# Side-chain swaps in a nanobody against an archaeal peptidylprolyl isomerase

The target was a peptidylprolyl isomerase from Archaea, possibly one domain of the full protein: MIFLTSFKIVTEALDPDGIGLWDALTGGEEPSDIILLNSSVVLEISYVDSTDTRVDVDVEIELRPDFAPIHVENFLKLTSDGKYDNTEFHRIIDNFMIQGGDIDHLEGRGGYAGKWFGYCNGQESNSSDDCDQSSWTIPDETSSENPGLLHESCTISMAKTAPPNTGGSQFFLIPEDSEPKHLNGVHTVFGEIVSGCEHVTAISEVPTSGESPVNTVQLKNAYIVV

The starting nanobody (VHH) was: QVQLVESGGGLVQAGGSLRLSCAASGFTFDNVWWHWYRQAPGKEREWVAAIDSVTGDTHYADSVKGRFTISRDNAKNTVYLQMNSLKPEDTAVYYCNVSYYRGGILLVQYWGQGTQVTVSS

Co-folded model of the target and the binder:
Amino acid sequence: MIFLTSFKIVTEALDPDGIGLWDALTGGEEPSDIILLNSSVVLEISYVDSTDTRVDVDVEIELRPDFAPIHVENFLKLTSDGKYDNTEFHRIIDNFMIQGGDIDHLEGRGGYAGKWFGYCNGQESNSSDDCDQSSWTIPDETSSENPGLLHESCTISMAKTAPPNTGGSQFFLIPEDSEPKHLNGVHTVFGEIVSGCEHVTAISEVPTSGESPVNTVQLKNAYIVV
Amino acid sequence: QVQLVESGGGLVQAGGSLRLSCAASGFTFDNVWWHWYRQAPGKEREWVAAIDSVTGDTHYADSVKGRFTISRDNAKNTVYLQMNSLKPEDTAVYYCNVSYYRGGILLVQYWGQGTQVTVSS
Repeated sequence: MIFLTSFKIVTEALDPDGIGLWDALTGGEEPSDIILLNSSVVLEISYVDSTDTRVDVDVEIELRPDFAPIHVENFLKLTSDGKYDNTEFHRIIDNFMIQGGDIDHLEGRGGYAGKWFGYCNGQESNSSDDCDQSSWTIPDETSSENPGLLHESCTISMAKTAPPNTGGSQFFLIPEDSEPKHLNGVHTVFGEIVSGCEHVTAISEVPTSGESPVNTVQLKNAYIVV
Repeated sequence: QVQLVESGGGLVQAGGSLRLSCAASGFTFDNVWWHWYRQAPGKEREWVAAIDSVTGDTHYADSVKGRFTISRDNAKNTVYLQMNSLKPEDTAVYYCNVSYYRGGILLVQYWGQGTQVTVSS
């Protein structure tokens, strides 16, 4: 179990094996007894800006486990395991969002949950024994009657298909002038960009071929801060 | 450039059947989920059904299970929704969309005209 100085991860577990206050990896558990409510993640992104210069920028996301605890747990697990490092923002749509976090294929065809959350390819299951890791998904934490956080400017949301419970690792960031309301109650918003949203906007405006950036937009590193 | 066109709606009596079609042009979708959505007057758009373009695996909203069947014809780049045992509550405009297989977002950001289904009592 490993923690930051001014913050405790509720643990719950505690348990790297995923029980209780999970994320308690000691003798099989993640750091226990730590409240995740104050975690932020910094994304270090490299892209070619409007002056044709490759630059590194930071985007800091304050996570909202009060609305989407499972999405936050999954995002932190993938981040702490280094799964997002050297991935790409493979899908970019001006005035809408930038999408990345495919830990499997980098071009948007893959990704899976950072641990077993009880869902195999969107289907609830009692055991991971018959579920390949590449098919691990997380449950939705939104609905039409209880959407939670809305898709507002400068938020992070989970990529998925229309069937329930199909989120894996891919996420998208919403730039400053986008509020894609068609996604409310369908995709789960799990955090807010508290620093660097102007960079998300700039990245959303890079040249693209179709929806793919002409020059690679790289997520070089993701890390947890408290 | 990419267009999805819904058709096959109409007026039908309760207990009746309709078959909707959604044809794509300007692009052939591979490794996607095809979706049907519907929006009743004064309500939010709701998901109805999905089919995997490669495996043919299907998913349905609870409100339509056992009554609706989604199917695809990859050679025609077309998806169908067979709607049986229709109820007045199925009255809505029906839309299709696509998303990438796992980790996708709805690809077509507009909700076009759709196709109207009206079920009379």

The site combined target strand residues R91, F96, M97, Q99 and F172 with helix residue L183, loop residue H187 and a loop running from K160 to P164. The nanobody's CDR3 reached the strands, while its H35, W47 and H59 lay against that loop. Numbering is sequential along each chain and follows no antibody scheme.

All structures and binding outcomes here are computer predictions, not measurements. Each variant was made from, and compared with, the best design up to that point, called the working design.

## 1. I105->N

Predicted binding was sharply reduced. In CDR3, I105 had nestled among target F96, M97, Q99, F172, L183 and H187, a largely hydrophobic pocket. With asparagine, the nanobody could not be placed reliably. Burying an amide means stripping away its water, a cost this pocket probably could not repay.

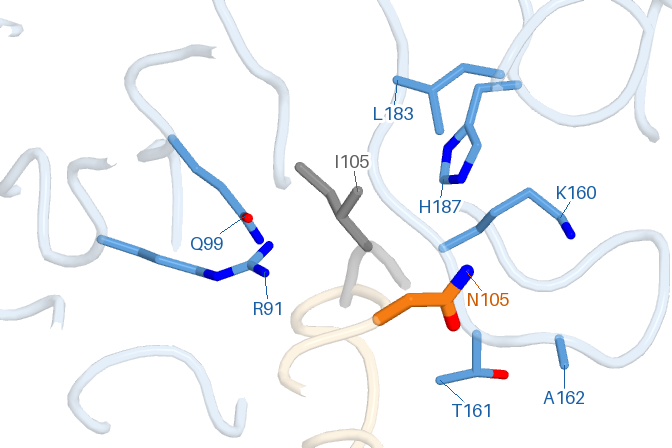
I105->N is shown near target Q99, L183 and H187, with the old side chain gray, the new one orange and target residues blue. Dashes in these pictures mark polar contacts in a single prediction; the text follows the consensus of the predictions, so the two can differ.

## 2. S99->Q/L107->P

This pair was predicted to be very harmful. Neither CDR3 residue had held a steady contact with the target, so the contacts did not explain why the variant had no dependable pose. Proline's rigid backbone or glutamine's extra length may have distorted the loop.

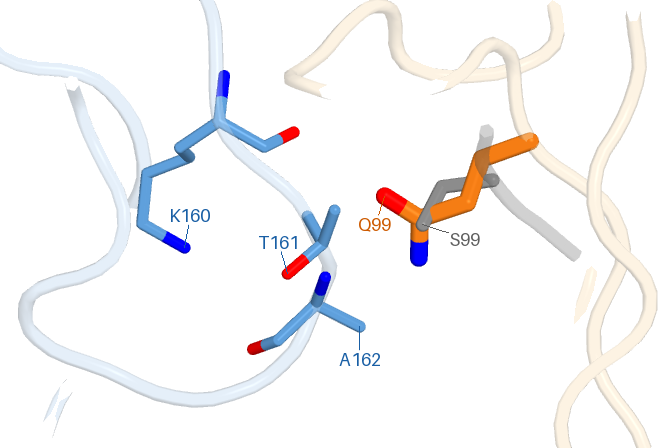
The nanobody's S99->Q swap appears with target K160, T161 and A162.

## 3. G103->Y

Predicted binding was greatly improved, and this became the working design. G103 in CDR3 had only grazed target Q99, A159, K160 and Q170. Tyrosine rested against target R91, and its backbone hydrogen-bonded to target Q99. An aromatic ring offers arginine a broad face to lie against, which plausibly contributed.

The pose also shifted. Nanobody Y101 met target T161, and framework E44 gained a hydrogen bond to target N146. Against that, nanobody W47 left target A162 and P163, and nanobody D62 approached the like-charged target E124.

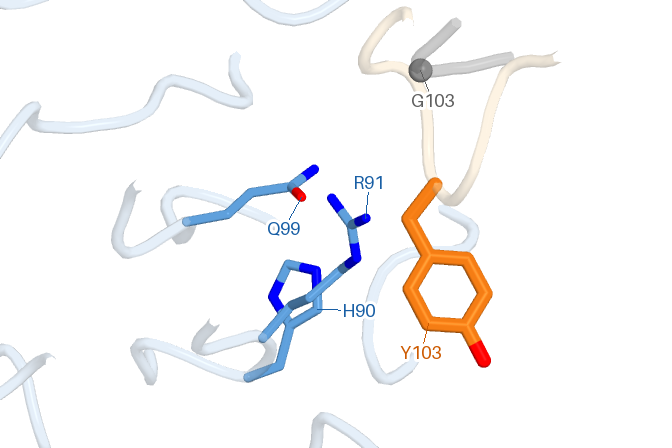
G103->Y is drawn with target H90, R91 and Q99, the old binder laid onto the new pose.

## 4. G104->D/I105->E

The two swaps were expected to hurt badly. G104 had shared a backbone-to-backbone hydrogen bond with target K160, and I105 had filled the hydrophobic pocket. No credible pose emerged with these positions acidic. Burying a carboxylate is costly, making E105 a suspect, although its effect could not be separated from that of D104.

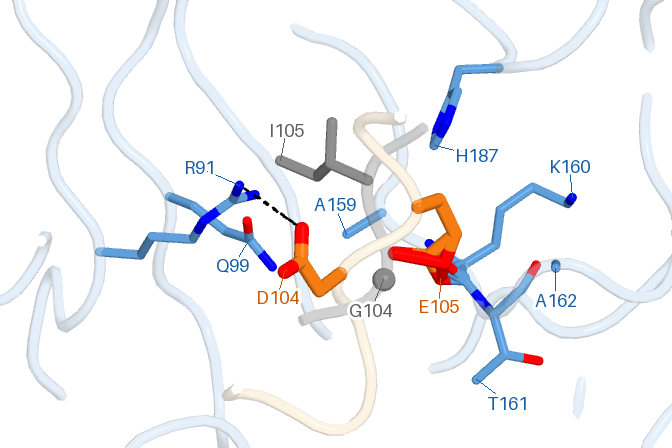
G104->D/I105->E is shown among target Q99, K160, T161 and H187.

## 5. I105->K

Lysine was predicted to weaken binding severely. Isoleucine's fit against target F96, M97, F172 and L183 gave way to an uncertain pose. Lysine has a hydrocarbon stem, but its charged tip needs water or a partner. Together with the asparagine result, this suggested that the pocket favored a fully nonpolar side chain.

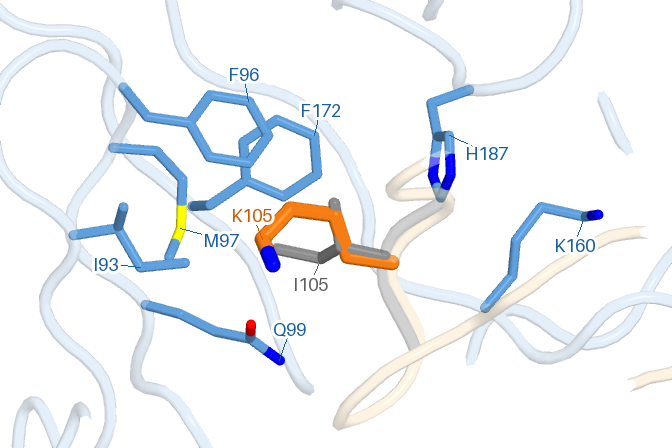
I105->K appears with target F96, M97, F172 and H187.

## 6. L106->S

This variant was far inferior by the score. L106 in CDR3 had leaned on target V186 while its backbone hydrogen-bonded to target H182 and H187. Serine has the same backbone groups, yet the model found no convincing arrangement. Leucine's hydrophobic contact may have held this stretch in position for those bonds.

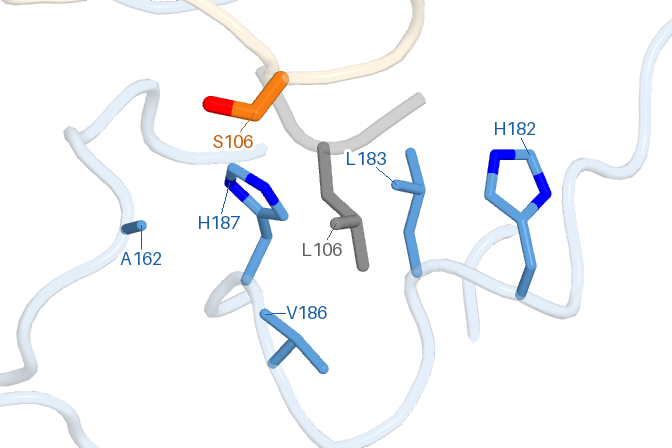
L106->S is drawn near target H182, V186 and H187.

## 7. Y101->F

Predicted binding was improved, and F101 was carried forward. Tyrosine at this CDR3 position had lain against target T161 and A162. Phenylalanine kept both contacts and added target K160. No hydrogen bond to the target was lost with the hydroxyl, and removing it may have let the ring settle closer to the loop.

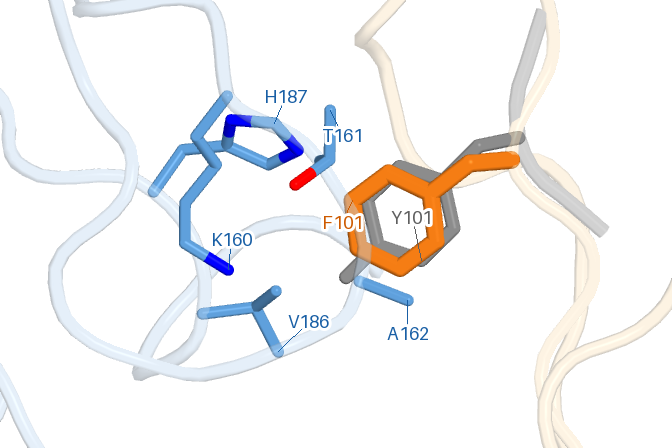
Y101->F is shown beside target K160, T161 and A162.

## 8. R102->K

The swap was expected to hurt considerably. R102 in CDR3 had formed a salt bridge with target E211. It had also touched target R91 and hydrogen-bonded to it through the backbone, despite their like charges. Lysine preserved the charge but yielded no reliable pose, suggesting that arginine's reach or its flat, multiply hydrogen-bonding tip mattered.

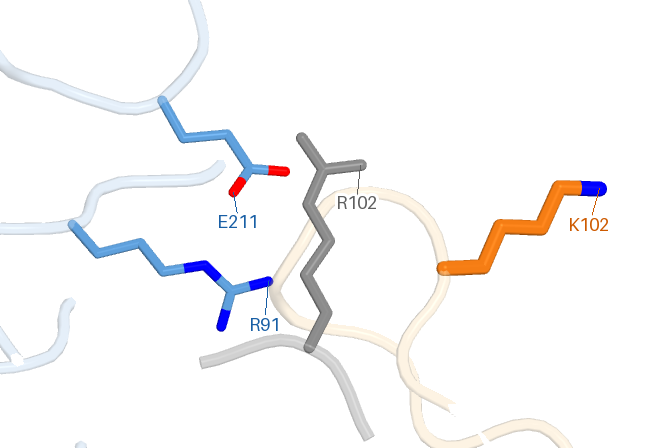
R102->K appears with target R91 and E211, the variant laid onto the earlier design's pose.

## 9. N31->R/R102->K

Predicted binding was greatly reduced. Position 31, in CDR1, had no persistent target contact before or after. The nanobody adopted a different pose, with K102 salt-bridged to target E73 and close to the like-charged target K115, away from arginine's partners R91 and E211. R102->K alone had already caused a large predicted loss, and R31 did not rescue it.

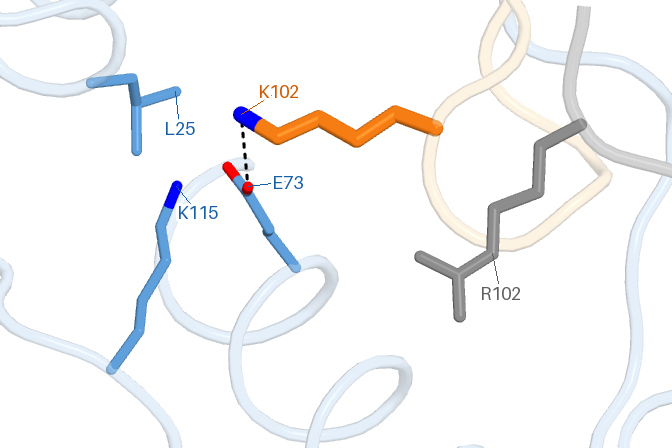
R102->K is drawn with target L25, E73 and K115, the old binder laid onto the new pose.

## 10. Y103->K/L107->S

Together these were predicted to weaken binding substantially. Y103 had rested on target R91, whereas L107 had merely brushed target H182. The variant's placement was unresolved. Replacing a ring with a positive charge next to an arginine could be unfavorable, but the serine may also have played a part.

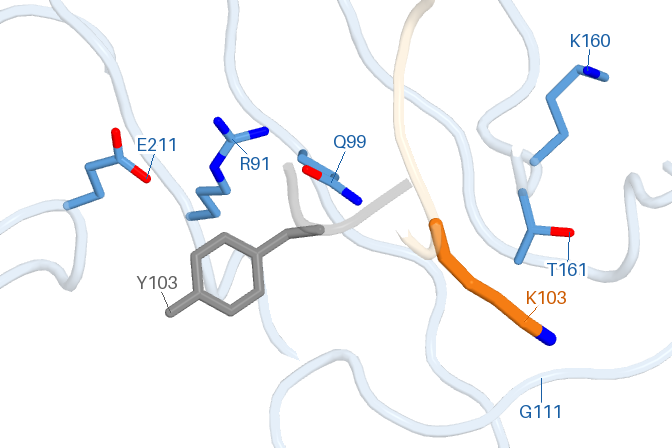
Y103->K is shown with target R91, Q99 and E211, the variant laid onto the earlier design's pose.

## 11. F101->E

Glutamate was predicted to be strongly harmful. It still touched target T161 and A162 and even gained a hydrogen bond to the A162 backbone. However, the contact with target K160 disappeared, as did a hydrogen bond from framework Q39 to target E145. The new bond apparently could not make up for losing the ring and partly burying a charge.

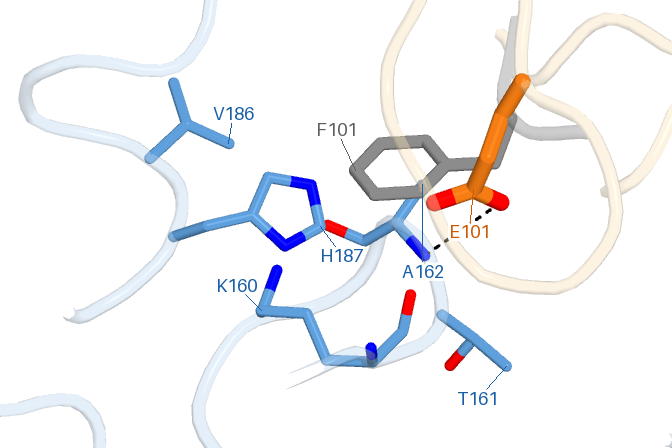
F101->E appears alongside target K160, T161 and A162.

## 12. S99->T/G104->R

This variant was superior by the score, and both swaps entered the working design. Nanobody position 99 only skimmed target A162 with either side chain. R104 retained glycine's backbone bond to target K160, lay along target A159, K160 and T161, and hydrogen-bonded to the backbone of target R109 and G110.

Arginine suits such a spot because its long stem can pack while its tip donates hydrogen bonds to backbone carbonyls. The new contacts were at position 104, but neither swap was tested alone, so the gain belonged to the pair.

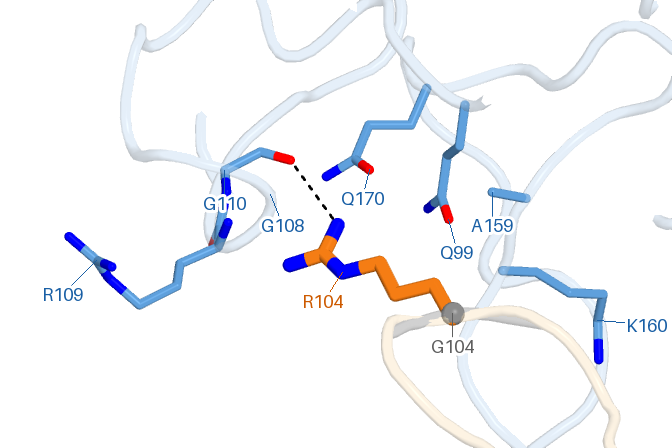
G104->R is drawn among target R109, G110, A159 and K160.

## 13. H59->P

Predicted binding was markedly reduced. H59 in CDR2 had touched target N121 and P163, while proline held no lasting contact. The pose shifted, and nanobody R104 lost its contact with target T161. Histidine may have braced the nanobody, or proline, which lacks a backbone NH, may have disturbed the local fold.

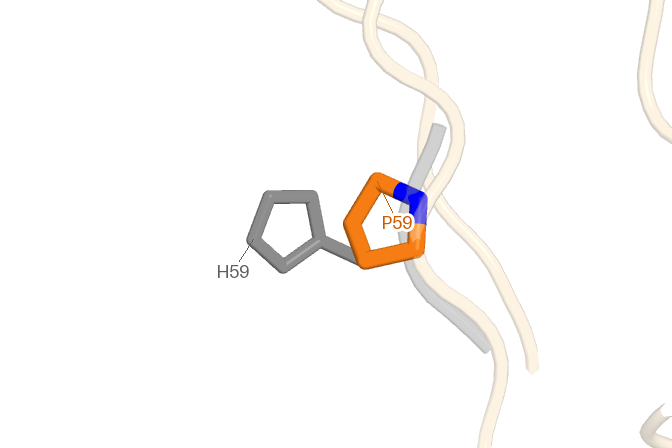
H59->P is shown with the old binder laid onto the new pose and no target residue close enough to draw.

## 14. R104->H

Histidine was expected to hurt, though less severely than the other unfavorable swaps. It kept the backbone bond to target K160 and still lay against K160 and T161. It lost the contact with target A159 and the hydrogen bonds to target R109 and G110, probably because it was too short. With T99 held constant, this supported a role for the arginine itself.

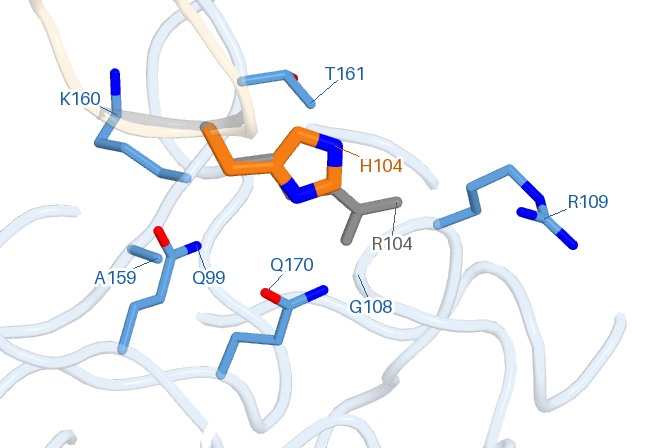
R104->H appears with target R109, A159, K160 and T161.

## 15. H35->M/I105->D

The combination was far inferior by the score. H35 in CDR1 had touched target A162, and I105 had occupied the pocket. The variant gave no trustworthy pose. A short, charged aspartate seemed a poor match for that nonpolar lining, consistent with earlier swaps there, but methionine's own effect remained unknown.

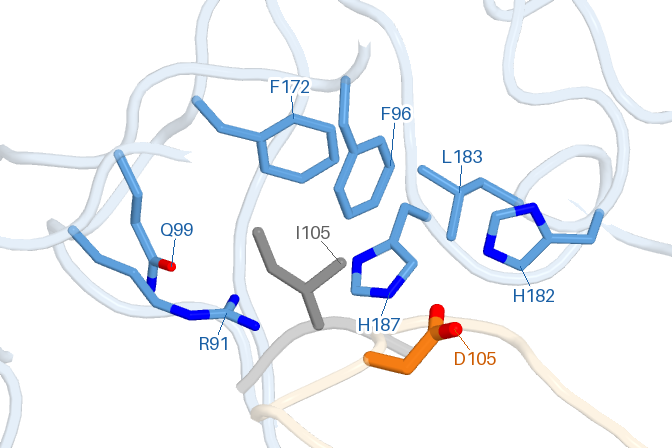
I105->D is drawn with target F96, F172 and L183, the variant laid onto the earlier design's pose.

## 16. R102->S/I105->Q

These swaps were predicted to weaken binding drastically. Serine could not reproduce R102's salt bridge to target E211, and glutamine put a polar group where I105 had met target F96, M97 and F172. The model could not settle on a pose. Both positions had been sensitive to single swaps, so either change might have been responsible.

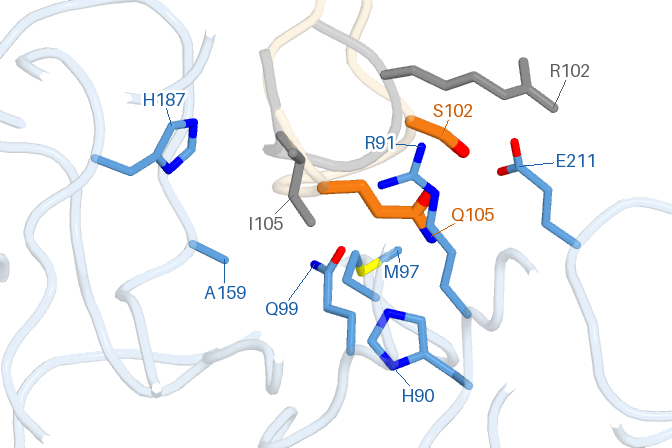
R102->S/I105->Q is shown with target R91, M97, Q99 and E211.

## What the predictions favored

The best design was variant 12, carrying S99->T/Y101->F/G103->Y/G104->R. Its modelled interface was confident, and its predicted binding was greatly improved over the start.

Its sequence was: QVQLVESGGGLVQAGGSLRLSCAASGFTFDNVWWHWYRQAPGKEREWVAAIDSVTGDTHYADSVKGRFTISRDNAKNTVYLQMNSLKPEDTAVYYCNVTYFRYRILLVQYWGQGTQVTVSS

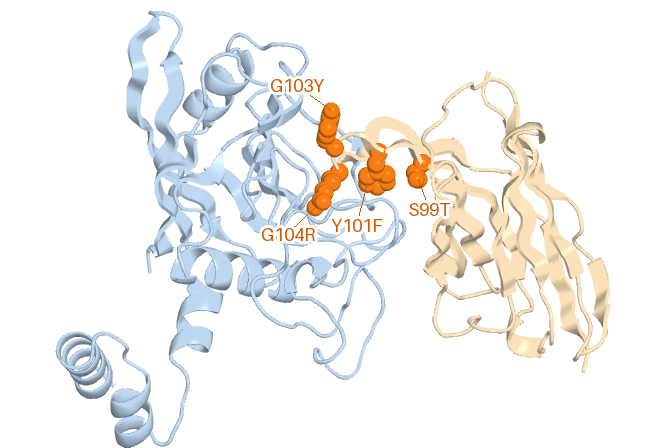
The whole final complex shows the target in pale blue, the nanobody in pale orange and the side chains that differ from the start as orange spheres.

The predictions favored an interface carried by CDR3 positions 101 to 106. They preferred hydrophobic side chains at I105, in the pocket lined by target F96, M97, F172 and L183, and at L106, against target V186. Aromatic rings suited F101, along target K160 to A162, and Y103, against target R91. Arginine suited position 102, paired with target E211, and position 104, reaching the backbone of target R109 and G110. Outside CDR3, keeping H59 against target N121 and P163 was favored over proline.

The predictions argued against polar or charged residues at nanobody position 105, serine at 106, glutamate at 101, and shorter stand-ins for either arginine, even one with the same charge.